Biochemist: The target is an Apple domain of human coagulation factor XI: CVTQLLKDTCFEGGDITTVFTPSAKYCQVVCTYHPRCLLFTFTAESPSEDPTRWFTCVLKDSVTETLPRVNRTAAISGYSFKQC

The starting antibody Fv, numbered sequentially along each chain, is: VH: QVQLVESGGGVVRPGRSLRLSCAASGFTVSSYYMNWVRQAPGKGLEWVAYIIGGSNNKYYRDSVKGRFTISRDDSKNTLYLQMNSLRTEDTAVYYCARGNLHLNSRGYYVLLMDVWGLGTTVTVSS VL: DIVMTQSPLSLSVTPGEPASISCRSSQSLLDDTGFVELDWYLQKPGHSPQLLIYLGSNRFSGVPDRFSGSGSGTEYTLKISRVEAEDVGVYYCMQNYELPPTFGQGTKLEIK

Modelled complex:
């Protein structure tokens, strides 16, 4: 069961929708509640990010249940608890 | 209207078992984080366990691990707490509480224990 | 486990006067994104707990604006600007920063 949050990591592609959450922990909860979300990328508050991106929770799906990862400061990614 | 009703409490001797039920109406239990929280007589609140909505992942406080099992029956829309090997320190009123997503006034989704049942009393004594 | 310590454990307030309840955590509840994982509950006599304040300072739906929360790091405060008779009960802070969630020991508020 993969519940670990991935620091400084962004999943590319697969976007369903974007919402705001206070933390990656809550983004994971929202993804778990969403019927189609399997993965997510959350952007924390950071001087290196545009303020309009702070606290964004990008909900994602993928037919392979995986997506490419890229390094990105202040991005935190993870998986829905549904995959457990 | 959203409601939680606990039942199954009683008086038992140490070492025995009880199963608590929490019947939900107005929402689907399997879609929410569901919690058990207890309160010993004259004492404060103590979180016991939750089960994650949309999965079977569960978490327990250390003092009940291996003795208590949280579960749900989706066909009955009911949350359970199976309590085995009961001890006198398990004496408490047991509440179930729903963890729900709430969209706050700033537009953020948060998870809150927003609905609580009335509680059911468990007394463990000789 | 994170230990939550409330003070005072009991207070008696004249109706219409302010009240202040403190909560201290054994470690910071401020997460990497700048939010605090601290909630406040009220348990009125004979009732189950009800949520008042979440994430340090946000009032839950239906909670009167005389209730306010503040604090960061390890120090948190719940204030009631003008205490009313319906505010009687036991107030609990709770951290949800890490598992298991833990509550303070409670602060009983009474009317003089």
């Amino acid at each position: 069961c993969v519940t670990q949050l991935l620091k400084d990591t962004c999943f590319e592609g697969g976007d369903i929708t974007t919402v705001f959450t206070p933390s990656a922990k809550y983004c994971q909860v929202v993804c778990t509640y969403h019927p189609r979300c399997l993965l997510f990328t959350f952007t924390a508050e950071s001087p290196s990010e545009d303020p309009t991106r702070w606290f964004t929770c990008v909900l994602k799906d993928s037919v392979t249940e995986t997506l490419p990862r890229v390094n990105r400061t202040a991005a935190i990614s993870g998986y829905s608890f549904k995959q457990c | 209207q959203v409601q939680l009703v606990e039942s199954g409490g009683g008086v038992v001797r140490p070492g025995r078992s009880l199963r608590l039920s929490c019947a939900a109406s107005g929402f689907t239990v399997s879609s929410y984080y569901m919690n058990w929280v207890r309160q010993a007589p004259g004492k404060g609140l103590e979180w016991v366990a939750y089960i994650i909505g949309g999965s079977n992942n569960k978490y327990y406080r250390d003092s009940v691990k291996g003795r208590f099992t949280i579960s749900r029956d989706d066909s009955k829309n009911t949350l359970y707490l199976q309590m085995n090997s009961l001890r006198t320190e398990d004496t408490a009123v047991y509440y179930c509480a729903r963890g729900n997503l709430h969209l706050n006034s700033r537009g953020y989704y948060v998870l809150l224990m927003d609905v609580w049942g009335l509680g059911t009393t468990v007394t463990v004594s000789s | 486990d994170i230990v939550m310590t409330q003070s005072p454990l009991s207070l008696s307030v004249t109706p219409g006067e302010p009240a202040s309840i403190s909560c201290r955590s054994s470690q910071s509840l401020l997460d990497d994104t700048g939010f605090v994982e601290l909630d406040w509950y009220l348990q009125k006599p004979g009732h189950s707990p009800q949520l008042l304040i979440y994430l340090g300072s946000n009032r839950f739906s239906g909670v009167p604006d005389r209730f306010s929360g503040s604090g960061s790091g390890t120090e948190y405060t719940l204030k009631i600007s003008r205490v009313e008779a319906e505010d009687v009960g036991v107030y609990y802070c709770m951290q949800n920063y890490e598992l298991p969630p833990t509550f303070g020991q409670g602060t009983k508020l009474e009317i003089k």

Structural biologist: All structures and outcomes here are predictions, with no measured affinities behind them.

Biochemist: What does heavy Leu101→Ile/Tyr109→Val do?

Structural biologist: In CDR-H3, Leu101 rests on target Val30 and Tyr33, while Tyr109 meets target Val19 and Val30 and pairs backbones with Phe20. The design ranks far worse. No reliable pose emerges, so contacts cannot explain why.

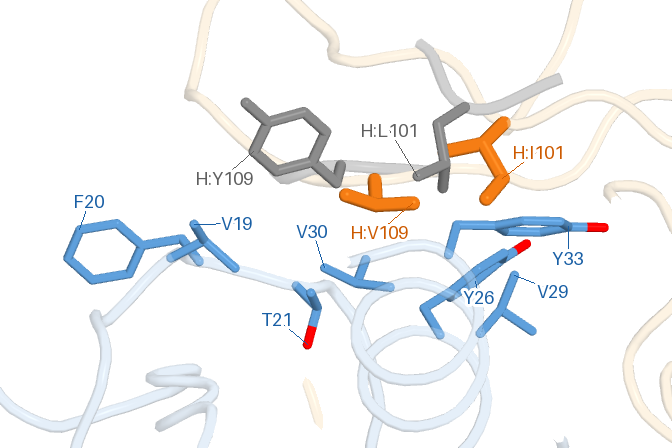
Heavy Leu101→Ile/Tyr109→Val near target Val19, Val30 and Tyr33, with old side chains gray, new ones orange and target residues blue. Each close-up shows one of several predicted models, with close polar atoms joined by dashes; the text counts only contacts that most of the models share.

Biochemist: And heavy Gly53→Asn/light Thr33→Trp?

Structural biologist: Gly53 grazes target Thr32; Thr33, in CDR-L1, hydrogen-bonds to target Pro22's backbone and touches Phe42, Ala44 and Phe55. The ranking hardly moves. Asparagine bonds to target Thr32's backbone, while tryptophan covers more surface but loses the Pro22 bond, so gains and losses may cancel.

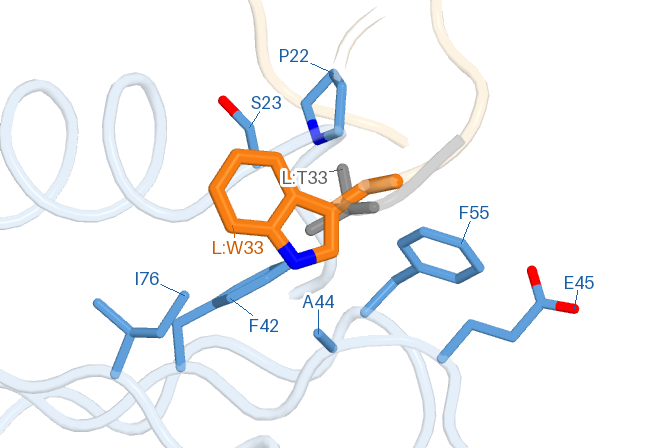
Light Thr33→Trp near target Pro22, Phe42 and Ile76.

Biochemist: What about heavy Val110→Ile/light Phe35→Tyr?

Structural biologist: Both original residues lie against target Pro22, and Phe35 also meets target Phe55. The predicted effect is negative. The pose is uncertain, so crowding is only a guess.

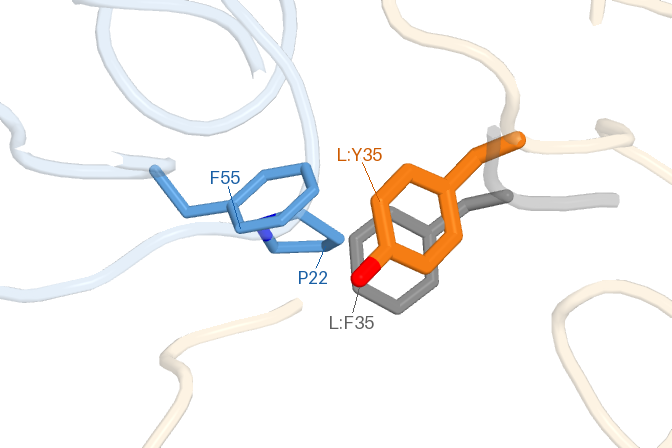
Light Phe35→Tyr beside target Pro22 and Phe55.

Biochemist: How does heavy Gly54→Arg/light Thr33→Ser fare?

Structural biologist: Gly54, in CDR-H2, skims target Lys82; Thr33 bonds to target Pro22. This ranks far better and becomes the running best. Arginine reaches target Tyr33 and Lys82, bonding to the former's backbone. Serine keeps the Pro22 bond with less bulk. Either could drive the gain.

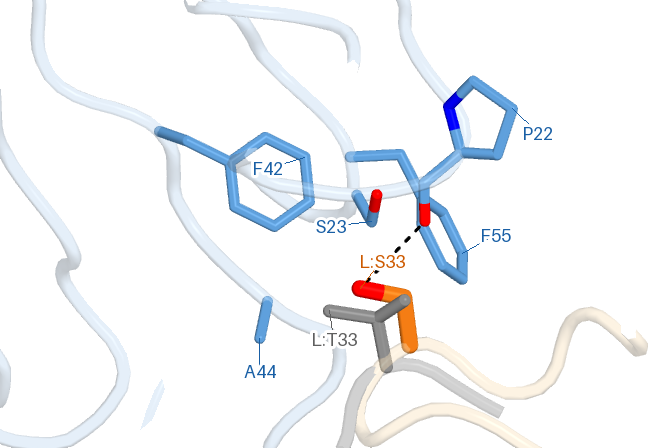
Light Thr33→Ser near target Pro22 and Phe55.

Biochemist: And heavy Leu101→Tyr/Gly107→Val?

Structural biologist: Leu101 contacts target Val30 and Tyr33; Gly107 brushes target Phe20. The predicted effect is strongly negative. There is no dependable pose, though the loop may lack room for these larger side chains.

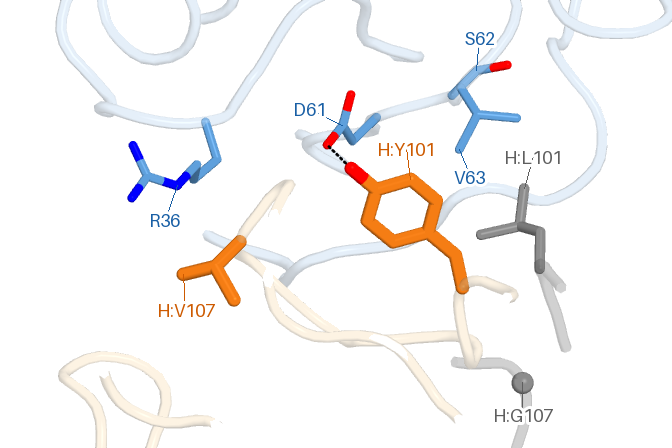
Heavy Leu101→Tyr/Gly107→Val, with the old binder overlaid on the new pose, near target Arg36, Asp61, Ser62 and Val63.

Biochemist: What happens with heavy Tyr108→Phe/light Tyr97→Leu?

Structural biologist: Tyr108 covers target Phe20, Thr21, Pro22 and Phe55; Tyr97 scarcely reaches target Lys25. The pair ranks better and is kept. Both positions retain their contacts, leaving the cause unclear, though this largely nonpolar patch may prefer a ring without a hydroxyl.

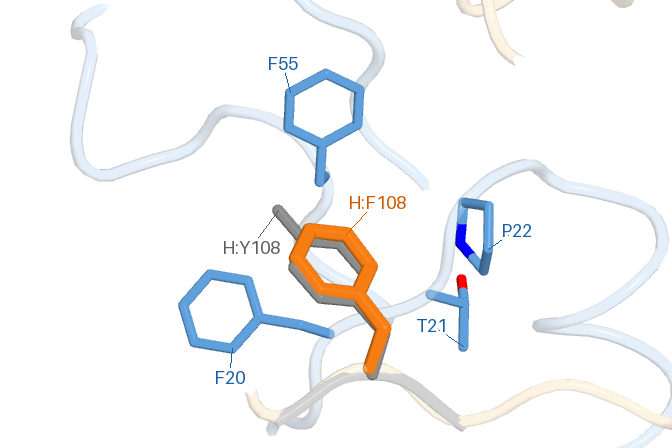
Heavy Tyr108→Phe against target Phe20, Pro22 and Phe55.

Biochemist: And heavy Tyr33→Asn/light Ser33→Thr?

Structural biologist: Heavy Tyr33, in CDR-H1, leans on target Val29 and Tyr33; light Ser33 bonds to target Pro22. The result ranks far worse. Asparagine hydrogen-bonds to target Tyr33 but gives up the ring's packing, and heavy Gly99 loses its bond there. Those losses may matter, though threonine also adds bulk against target Ala44.

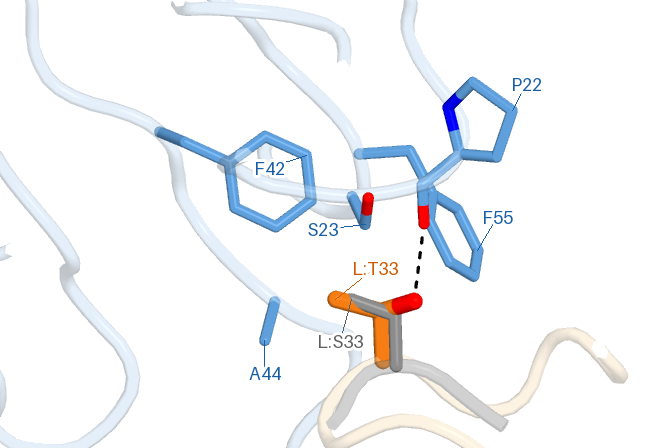
Light Ser33→Thr near target Pro22, Phe42 and Ala44.

Biochemist: What of heavy Gly107→Leu/Leu111→Ala?

Structural biologist: Gly107 grazes target Phe20, and Leu111 sits on the target helix at Tyr26 and Val29. A large negative effect is predicted. Leu107 gains nothing, while Ala111 and heavy Tyr33 both lose target Val29, suggesting that the helix needs hydrophobic cover.

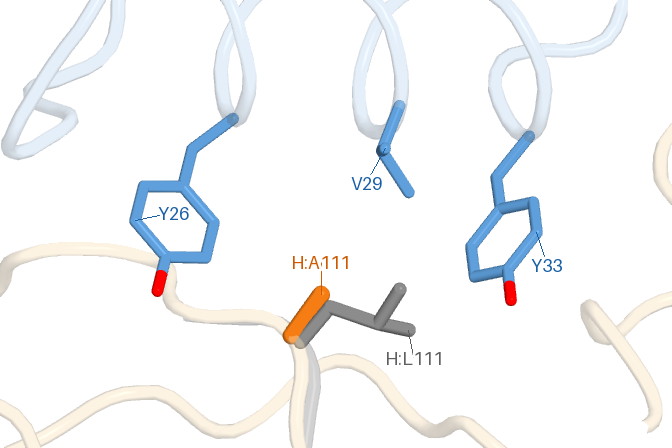
Heavy Leu111→Ala beside target Tyr26, Val29 and Tyr33.

Biochemist: And heavy Arg54→Gly/Phe108→Leu?

Structural biologist: Arg54 bonds to target Tyr33's backbone; Phe108 spans the target patch containing Phe20 and Phe55. This trial ranks far worse. Glycine forfeits the bond and leucine misses target Phe55, so shorter reach at either site could be responsible.

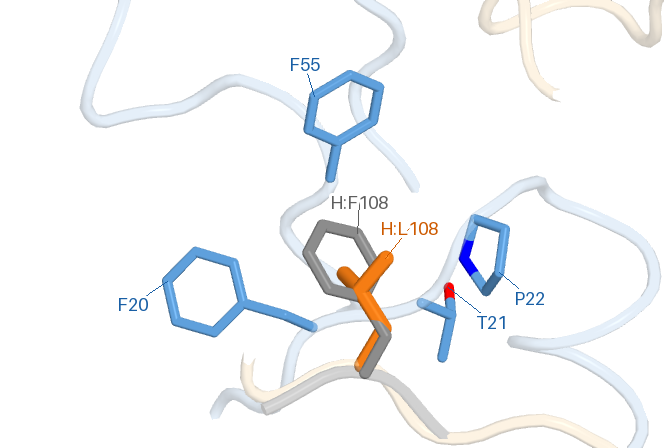
Heavy Phe108→Leu near target Phe20, Pro22 and Phe55.

Biochemist: How about heavy Phe108→Trp/light Ser33→Lys?

Structural biologist: Phe108 covers that same patch; Ser33 bonds to target Pro22 and touches Ser23, Phe42 and Phe55. The predicted effect is sharply negative. Tryptophan preserves the ring contacts, but lysine merely brushes target Glu45. I suspect the long, charged chain cannot occupy serine's niche.

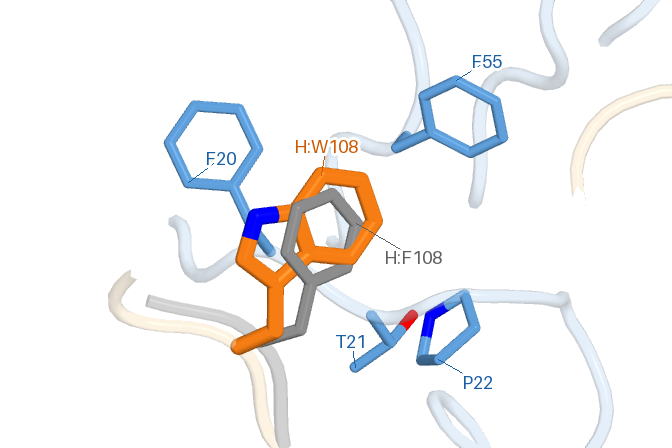
Heavy Phe108→Trp near target Phe20, Pro22 and Phe55.

Biochemist: And heavy Gly53→Leu/light Asp32→Glu?

Structural biologist: Gly53 only just reaches target Thr32, as Asp32 does target Ile76. Ranking slightly better, this becomes the running best. Leucine settles on target Thr32 and Tyr33; the longer glutamate meets target Ser23, Phe42 and Ile76 and bonds to Ala24's backbone. Heavy Arg54 loses packing, perhaps limiting the gain.

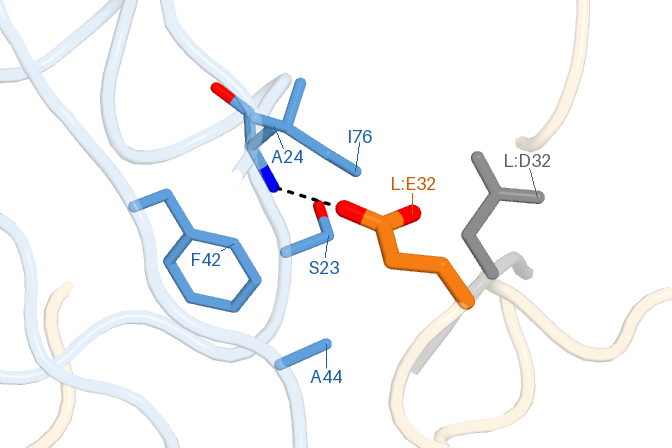
Light Asp32→Glu near target Ser23, Ala24, Phe42 and Ile76.

Biochemist: What does heavy Asn57→Gln/light Pro101→Leu do?

Structural biologist: Asn57 lightly touches the target's chain ends, including Cys84; Pro101 has no steady target contact. The predicted effect is neutral. Glutamine rests on target Cys84, perhaps too peripheral to matter, and leucine remains unengaged.

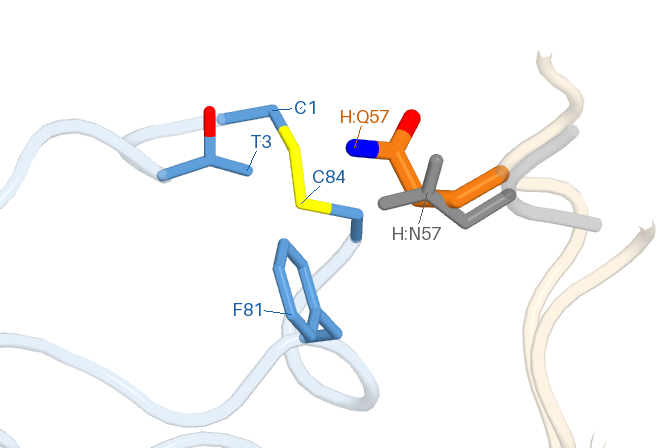
Heavy Asn57→Gln near target Phe81 and Cys84.

Biochemist: And heavy Asn57→Gln/light Asn96→Asp?

Structural biologist: Asn57 again skirts the target's ends; Asn96, in CDR-L3, bonds through its backbone to target Lys25. The ranking is about level. Glutamine meets target Cys84 and aspartate keeps the backbone bond, with no salt bridge appearing to reward its charge.

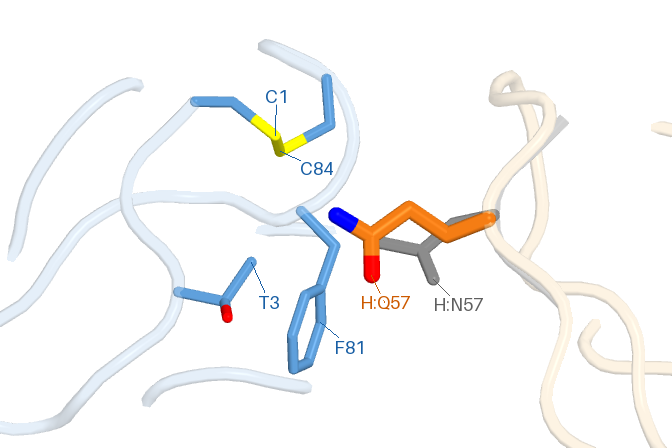
Heavy Asn57→Gln beside target Cys1, Thr3, Phe81 and Cys84.

Biochemist: What about heavy Tyr33→Phe/light Glu32→Arg?

Structural biologist: Heavy Tyr33 contacts target Val29 and Tyr33; Glu32 bonds to target Ala24. This ranks worse. Phenylalanine retains the packing, whereas arginine loses glutamate's contacts and approaches the like-charged target Lys7. Light Ser33 also loses its bond to target Pro22, making arginine the likelier cause.

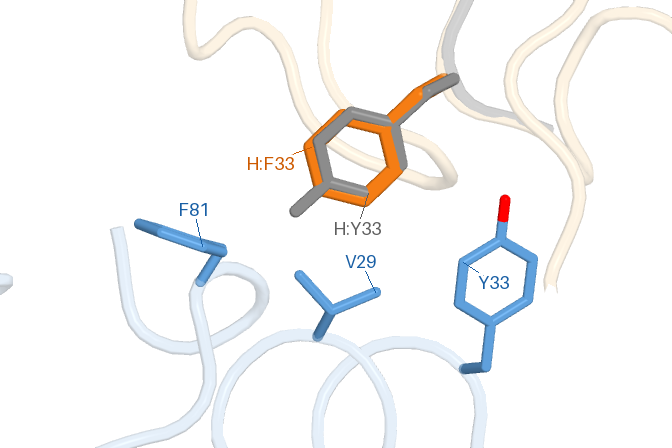
Heavy Tyr33→Phe near target Val29, Tyr33 and Phe81.

Biochemist: And heavy Leu101→Val/light Asn96→Glu?

Structural biologist: Leu101 bridges target Val30 and Tyr33; Asn96 bonds to target Lys25. The predicted effect is strongly negative. Glutamate adds a bond to target Tyr26, but valine falls short of Val30. Every Leu101 replacement accompanies a large drop, suggesting its shape matters, although none is tested alone.

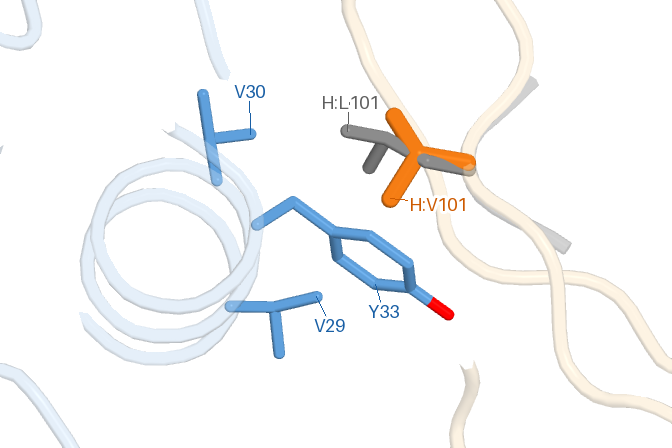
Heavy Leu101→Val beside target Val29, Val30 and Tyr33.

Biochemist: How does heavy Arg54→His/Tyr109→Ile fare?

Structural biologist: Arg54 bonds to target Tyr33; Tyr109 lies on target Val19 and Val30. It ranks about the same. Histidine drops the bond, which seems dispensable here. Isoleucine preserves the packing and the backbone pairing with target Phe20, so a ring appears optional.

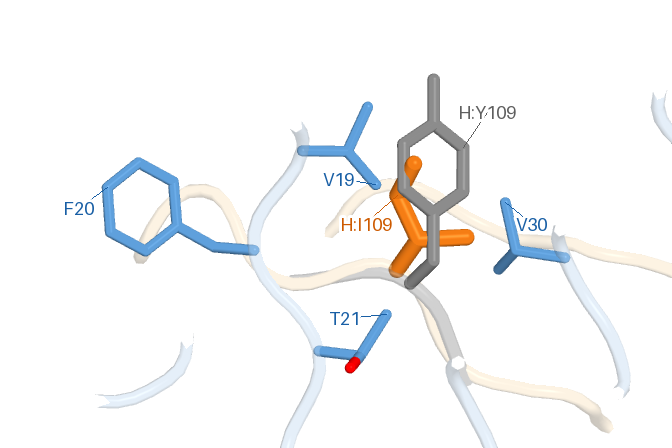
Heavy Tyr109→Ile near target Val19, Phe20 and Val30.

Biochemist: And heavy Ser31→Asp/Gly99→Asn?

Structural biologist: Ser31 grazes target Tyr33, to which Gly99's backbone bonds. The predicted effect is negative. Both contacts persist, but others slip, including heavy Arg54's bond to that tyrosine. A side chain at heavy 99 may disturb neighboring loops.

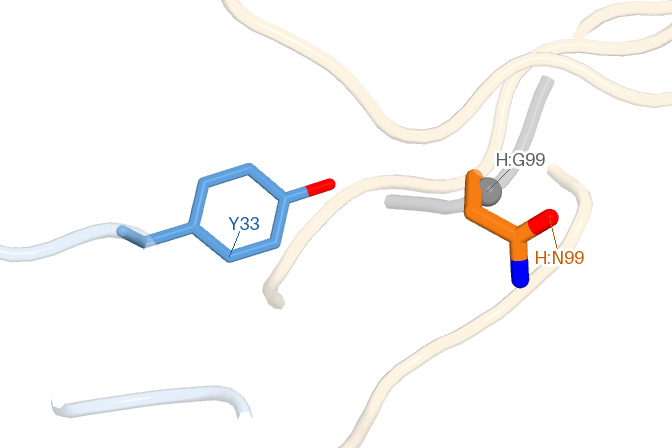
Heavy Gly99→Asn beside target Tyr33.

Biochemist: What of heavy Phe108→Tyr/Tyr109→Phe?

Structural biologist: Together the originals cover target Val19 through Pro22, plus Val30 and Phe55. The swap ranks slightly worse. Both rings keep their contacts, so the cause is unclear, though it fits a preference for phenylalanine at heavy 108.

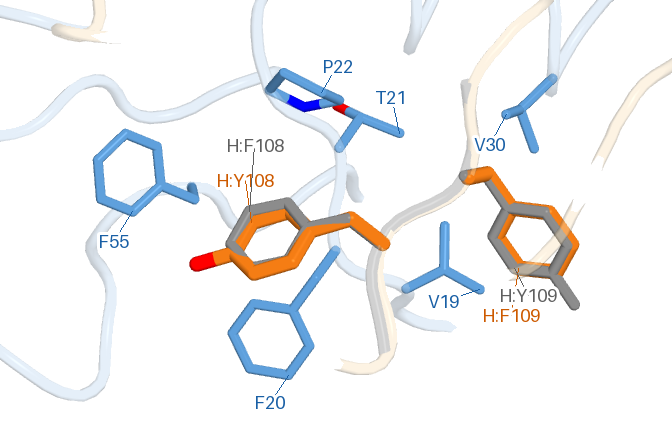
Heavy Phe108→Tyr/Tyr109→Phe near target Val19, Phe20, Val30 and Phe55.

Biochemist: And heavy Ser31→Asp/Tyr32→Asn?

Structural biologist: In the running best, both only brush target Tyr33. The predicted effect is slightly positive, and both changes stay. Aspartate remains marginal, while asparagine hydrogen-bonds to that tyrosine, perhaps just outweighing the loss of heavy Tyr33's backbone bond.

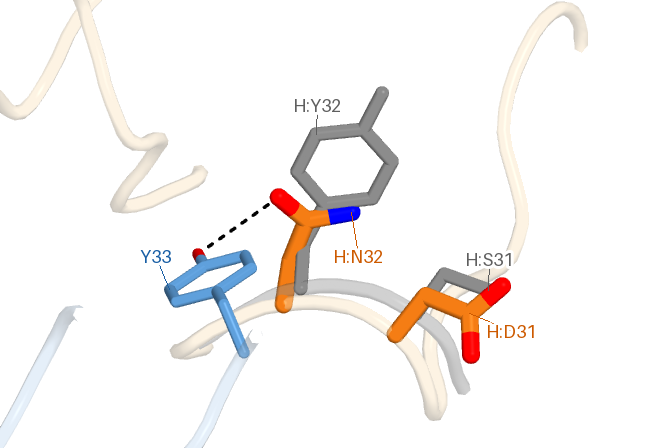
Heavy Ser31→Asp/Tyr32→Asn beside target Tyr33.

Biochemist: Which design is best overall?

Structural biologist: The one carrying heavy Ser31→Asp/Tyr32→Asn/Gly53→Leu/Gly54→Arg/Tyr108→Phe and light Asp32→Glu/Thr33→Ser/Tyr97→Leu. It ranks far better than the start, with a confidently predicted interface: VH: QVQLVESGGGVVRPGRSLRLSCAASGFTVSDNYMNWVRQAPGKGLEWVAYIILRSNNKYYRDSVKGRFTISRDDSKNTLYLQMNSLRTEDTAVYYCARGNLHLNSRGFYVLLMDVWGLGTTVTVSS VL: DIVMTQSPLSLSVTPGEPASISCRSSQSLLDESGFVELDWYLQKPGHSPQLLIYLGSNRFSGVPDRFSGSGSGTEYTLKISRVEAEDVGVYYCMQNLELPPTFGQGTKLEIK

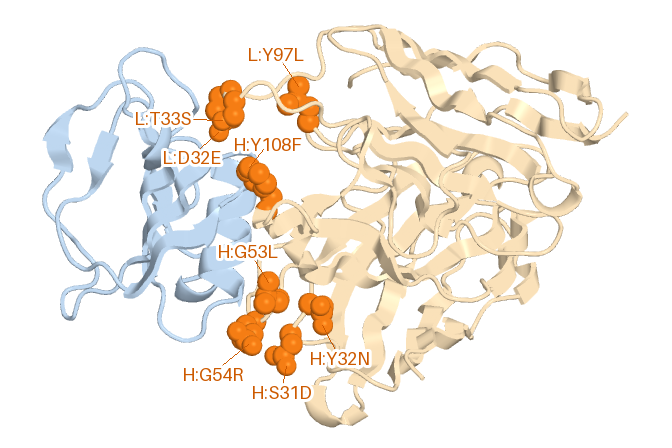
The whole final complex, target pale blue and binder pale orange, with side chains that differ from the start as orange spheres.

Biochemist: So what does this target want from a binder?

Structural biologist: The changes come in pairs, so individual preferences are inferred. The predictions favor hydrophobic cover for the target helix bearing Tyr26, Val29, Val30 and Tyr33: leucines at heavy 101 and 111 and a ring at heavy 33. Around target Tyr33, they favor heavy Leu53 for packing and heavy Asn32, Arg54 and Gly99 for hydrogen bonds, though histidine seems tolerated at 54. The patch around target Phe20 and Pro22 suits phenylalanine at heavy 108 and a sizable hydrophobic residue at heavy 109.

On the light chain, they favor Glu32 and a small Ser33 bonding to the target backbone; light Glu37, never varied, supplies a salt bridge to target Lys25. They disfavor shrinking the hydrophobic contacts, reshaping heavy Leu101, enlarging heavy Val110 and light Phe35 together, and placing positive charge at light 32 or 33.